Side-chain replacements in a minibinder against a polyketide cyclase/dehydrase

A leucine on a loop of the target, a polyketide cyclase/dehydrase, meets both interface helices of an 84-residue minibinder. Nearby lie hydrophobic strand residues and a helical surface with arginines at one end.

Target sequence: MTRTCTASSVAPAETLWALVARPDRWSTWAPHVRGAWGLGSPEVEAGRRGAVRLLGVLPVPARIDAVEPGRSWAWIVGPVHLVHAVEPAPGGCVVSMTLDAPAPVEAAYGPVVALFTRRLAEVAAR

Starting binder sequence: MTAKEKFQKRVRKAIETALKGFKKIAMDEKPGPTKEEVEEAVYGFQNTLNMIFRAQLKDKDFVKELEKELKKAMEKALEEILNS

That leucine is target L55, initially contacted by binder A14, L49 and F53. All structures and outcomes here are computed by a predictive model rather than measured, and real binding may differ. Replacements are always in the binder, and each variant is compared with the parent sequence, the best design up to that point.

1. Q: Binder T17 in helix 1 grazes target R34, and G44 in helix 2 lies just within reach of target A108 and V112. How does T17L+G44Y fare?
A: It ranks far worse and is dropped. The model cannot place this binder reliably. A tyrosine ring may not fit where glycine allows a close approach to the target helix, though T17L could also contribute.

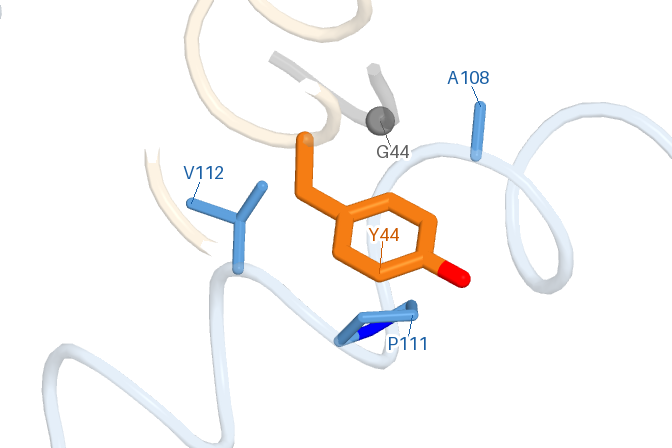
G44Y, with the old residue in gray, the new side chain in orange and target A108, P111 and V112 in blue. The close-ups each come from a single predicted structure, whose polar contacts are dashed; the text counts only contacts that most of the models share.

2. Q: Binder A14 in helix 1 rests on target L55, while I52 in helix 2 only brushes target L54 and L58. What follows from A14G+I52L?
A: The pair is predicted to be advantageous, and both replacements enter the parent sequence. Binder L52 settles against target L54 and L58, while G14 keeps little contact with target L55. Leucine's shape may suit this hydrophobic patch better, but neither replacement can be credited alone.

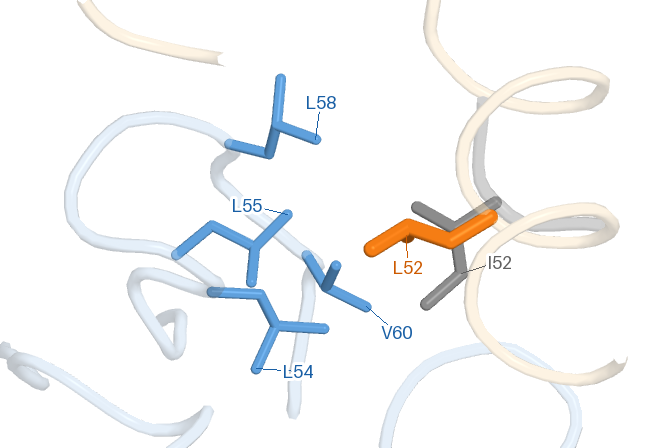
I52L with target L54, L55, L58 and V60.

3. Q: Binder F7 in helix 1 lies against target V57 and L58, and Q56 in helix 2 skims target P59 and V60. Where does F7P+Q56M rank?
A: Far worse, so the parent sequence stays. No dependable complex emerges. Proline removes an aromatic contact and probably disturbs helix 1, although its effect cannot be separated from that of Q56M.

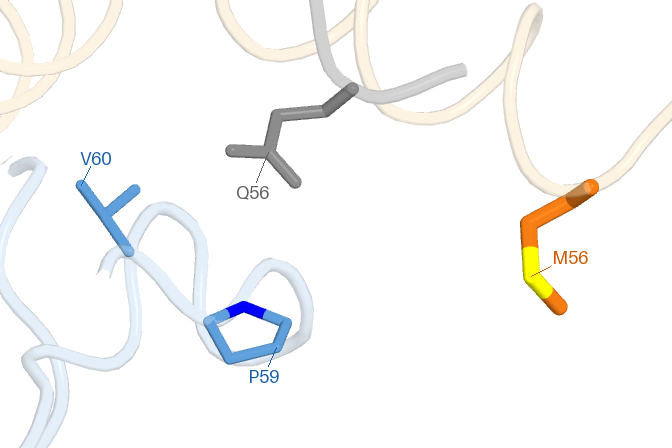
Q56M beside target P59 and V60.

4. Q: In helix 2, binder E40 leans on target P111, and G44 scarcely reaches target A108 and V112. What does E40W+G44M do?
A: It is predicted to be severely damaging and is set aside. The binder's position becomes uncertain. Two larger side chains a turn apart plausibly hold helix 2 away from the target helix.

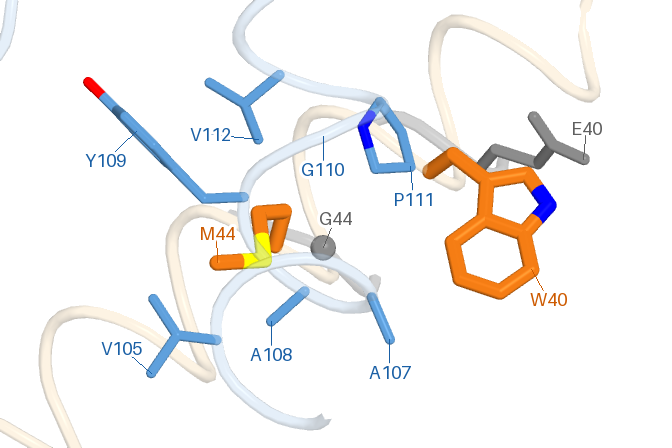
E40W+G44M facing the target stretch that includes A108, Y109, P111 and V112.

5. Q: Binder D28 in helix 1 is in marginal contact with target R119 and R126, and M51 in helix 2 nestles against target P104, V105 and A108. How does D28Q+M51Y compare?
A: This variant ranks worse and is not kept. Q28 hydrogen-bonds to target R119, and Y51 contacts target P79 and V105. Binder E29 loses its salt bridge to target R118 and its contact with target E122, while binder P31 loses a backbone hydrogen bond to that arginine. Removing an acid near arginines, or swapping flexible methionine for a rigid ring, could be responsible.

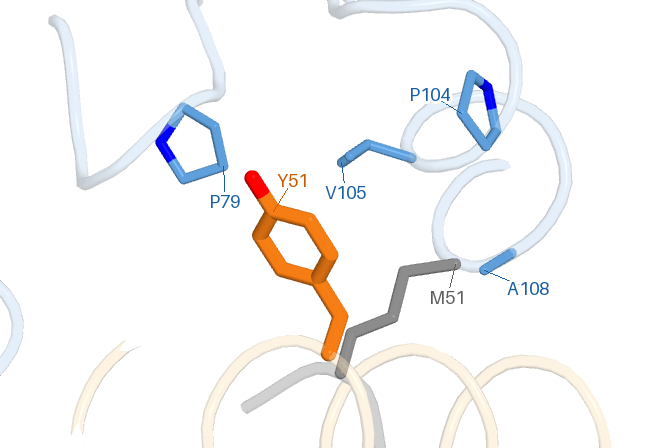
M51Y with target P79, P104, V105 and A108.

6. Q: Binder A18 in helix 1 sits against target H32. What is the effect of A18F?
A: It is predicted to be tolerated, with no clear gain, and A18 stays. The ring reaches target P31, H32 and L55, and the backbone of binder G14 gains a hydrogen bond to target R34. There seems to be room here, but filling it earns nothing evident.

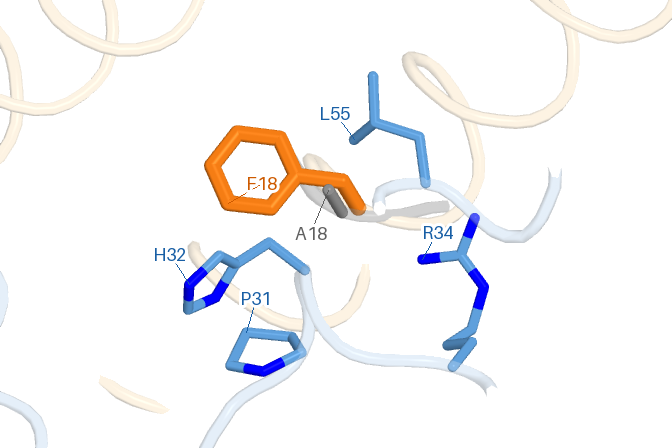
A18F with target P31, H32, R34 and L55.

7. Q: Binder F22 in helix 1 presses on target L115, while N47 in helix 2 lightly touches target A108. What happens with F22N+N47L?
A: The variant ranks far worse and is discarded. The model finds no convincing arrangement of the two proteins. Small, polar asparagine is probably a poor cover for the target leucine, though N47L may share the blame.

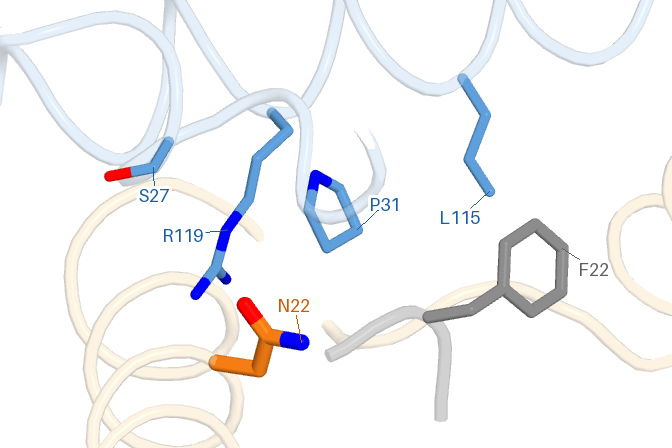
F22N with target S27, P31, L115 and R119.

8. Q: Binder Q56 in helix 2 makes only glancing contact with target P59 and V60. How does Q56V fare on its own?
A: It is predicted to be highly damaging, so Q56 remains. No reliable placement is found. The parent's sparse contacts do not explain so large an effect; perhaps short, beta-branched valine suits this helical position poorly.

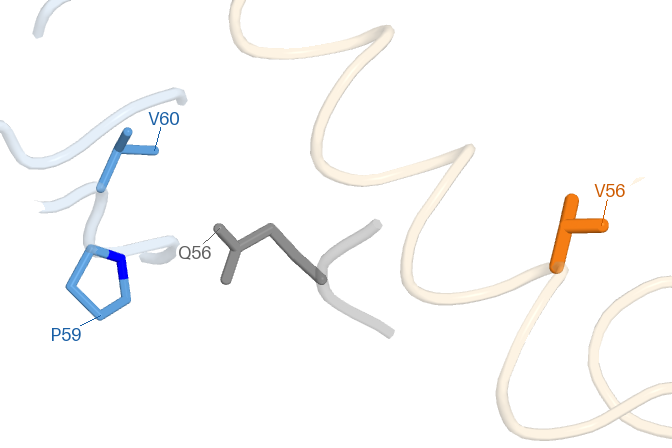
Q56V beside target P59 and V60.

9. Q: Binder L19 in helix 1 has no consistent contact with the target. What does L19V bring?
A: The variant ranks better and becomes the parent sequence. V19 also lacks a lasting target contact. Elsewhere, binder L52 gains target L55, while the binder loop loses contact with target E122 and backbone hydrogen bonds to target R118. A shift in how the binder's helices sit together is possible, but the contacts give no clear explanation.

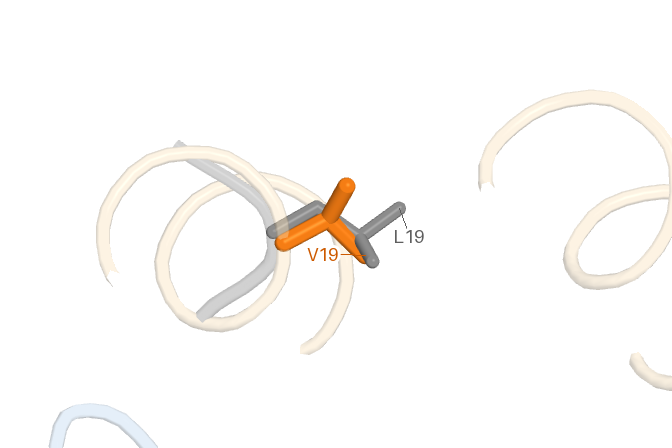
L19V, with no target residue near enough to be drawn.

10. Q: Binder R10 in helix 1 lies along target V57, and G44 in helix 2 hardly meets target A108 and V112. Where does R10V+G44L stand?
A: It ranks far worse, leaving the parent sequence in place. The complex cannot be modelled with confidence. Tyrosine, methionine and leucine at binder position 44 all accompany this result, which suggests crowding, although each comes with a second replacement.

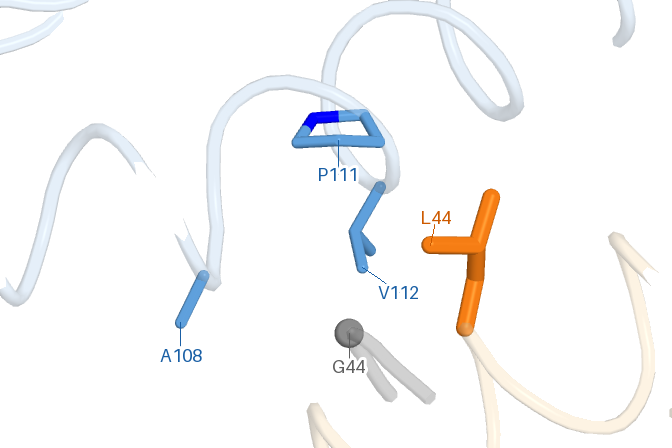
G44L with target A108, P111 and V112.

11. Q: Binder K24 in helix 1 holds its positive charge near target R119. What comes of K24W?
A: The ranking is essentially unchanged, and K24 is retained. Tryptophan finds no regular target partner, though the backbone of binder K30 hydrogen-bonds to target E122 and binder P33 meets target L115. The repulsion between lysine and arginine apparently costs little.

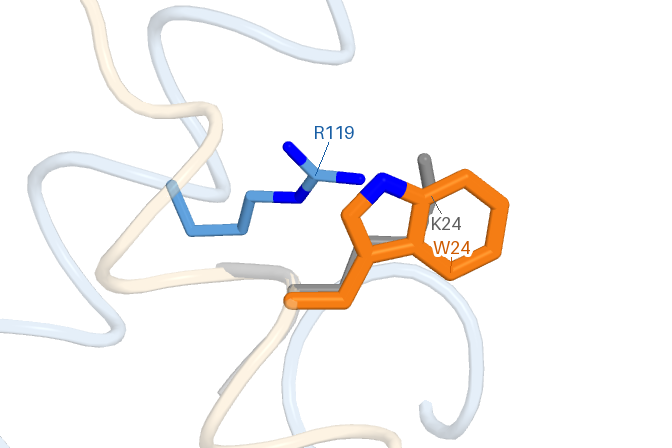
K24W near target R119.

12. Q: In helix 1, binder I15 grazes target L55, and I25 fits among target P31, L115, F116 and R119. How does I15F+I25W rank?
A: Far worse, and neither replacement is kept. F15 still only grazes target L55. W25 contacts target L115, R118, R119 and E122, hydrogen-bonding to the last, but leaves target P31 and F116. Binder D28 loses its salt bridge to target R119, and binder F7 and V11 lose contacts on the target strand. The added bulk may tilt helix 1 out of position.

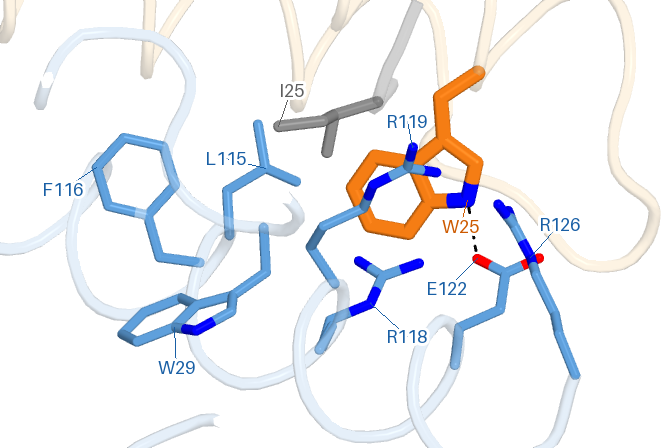
I25W with target L115, F116, R118, R119 and E122.

13. Q: Binder L52 in helix 2 lies among target L54, L55 and L58. What is expected of L52Q?
A: It is predicted to be tolerated, ranking about level, so L52 stays. Glutamine contacts target L54 and V60, while binder L49 and F53 pick up target L54 and L55, respectively. These neighbors may compensate for the lost leucine.

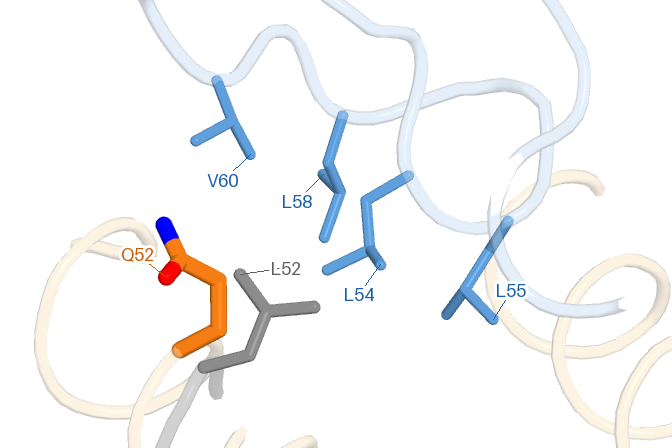
L52Q with target L54, L55, L58 and V60.

14. Q: Binder G14 in helix 1 has faint contact with target L55, and E40 in helix 2 rests on target P111. What results from G14I+E40L?
A: The pair is predicted to be strongly damaging and is rejected. I14 presses on target L55 and L40 keeps target P111, but binder F7, R10 and T17 lose target L58, V57 and R34, respectively. Isoleucine may wedge helix 1 away, though E40L is not ruled out.

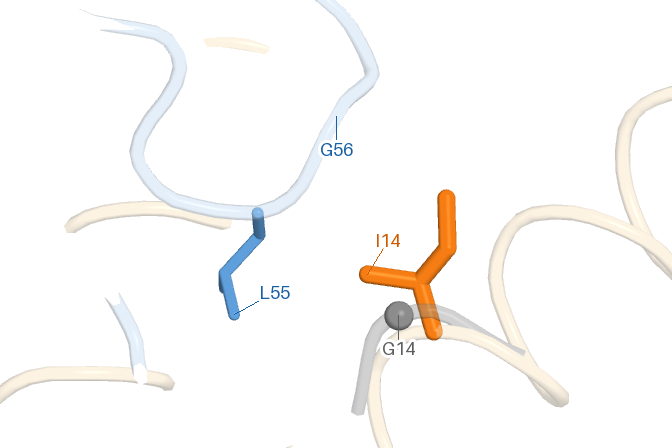
G14I beside target L55 and G56.

15. Q: Binder I25 in helix 1 contacts target P31, L115, F116 and R119, and E29 in the binder loop forms a salt bridge with target R118. How does I25A+E29R compare?
A: It ranks about the same and is not carried forward. A25 retains target F116 and R119. R29 lies against target L115, R118 and E122 despite the neighboring positive charge, and binder A26 also reaches target L115. These contacts may offset what is lost.

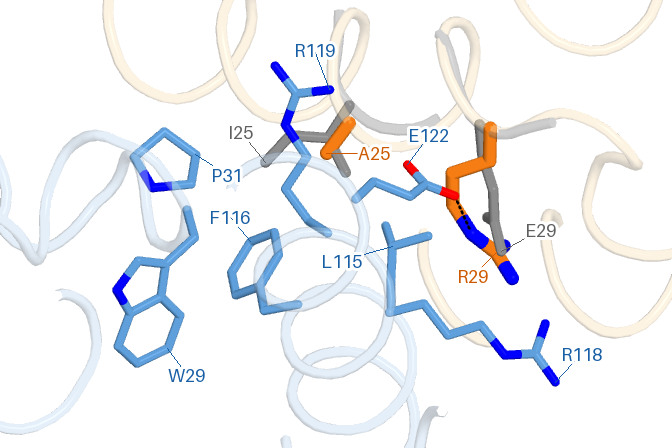
I25A+E29R with target P31, L115, F116, R118, R119 and E122.

16. Q: In helix 1, binder T17 leans on target R34, and A26 just reaches target L115. What does T17S+A26I change?
A: The ranking hardly moves, and the parent sequence stands. S17 hydrogen-bonds to target R34 and I26 sits on target L115, while binder V11 loses target V57 and binder Q56 loses its hydrogen bond to the target P59 backbone. Gains and losses seem to balance.

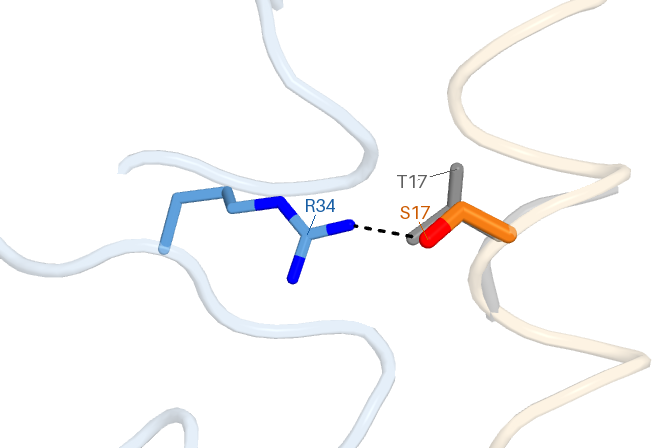
T17S beside target R34.

17. Q: Binder A18 in helix 1 rests against target H32. How does A18T fare?
A: Threonine is predicted to be tolerated, without advantage, and is not adopted. It contacts target H32 and L55 and hydrogen-bonds to target R34, while binder L49 loses target L55 and binder Q56 its bond to target P59. As with phenylalanine, the position appears accommodating.

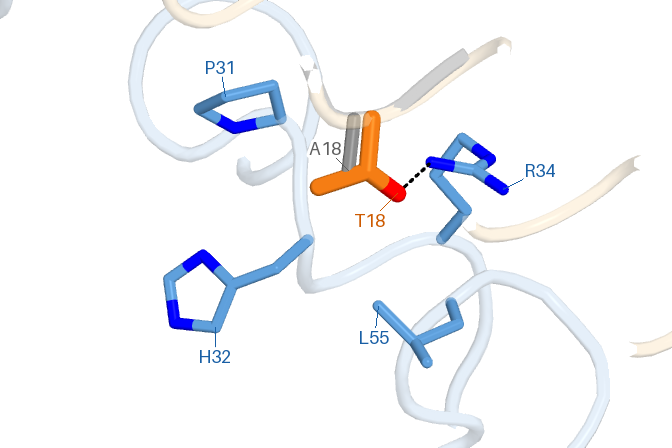
A18T with target P31, H32, R34 and L55.

The best design overall carries A14G+L19V+I52L. It ranks far better than the start, and its interface is predicted with confidence.

Final binder sequence: MTAKEKFQKRVRKGIETAVKGFKKIAMDEKPGPTKEEVEEAVYGFQNTLNMLFRAQLKDKDFVKELEKELKKAMEKALEEILNS

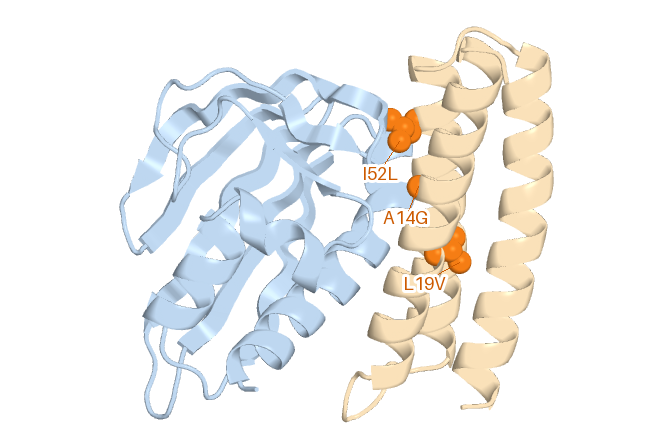
The final complex, with the target in pale blue, the binder in pale orange and the side chains that differ from the start as orange spheres.

The predictions favor a largely hydrophobic binder face. On helix 1, F7, V11 and the long side chain of R10 cover the target strand around V57, while aromatic F22 and aliphatic I25 meet target L115 and F116. On helix 2, F45 contacts target H32, V112 and F116, flexible M51 meets target P104 and V105, and L49 and L52 gather around target L55. At the edge, acidic binder D28 and E29 pair with target arginines, although the E29 salt bridge appears dispensable.

The predictions also favor glycine at binder positions 14 and 44, valine at 19 and glutamine at 56. Position 52 accepts leucine or glutamine, and positions 18 and 24 tolerate quite different side chains. Valine at 56 is best avoided. So, on evidence from paired replacements only, are bulk at 14 or 44, proline at 7, asparagine at 22 and tryptophan at 25. Extra contacts alone do not ensure a better rank: the preferred side chains seem to be those that let both helices lie close to the target.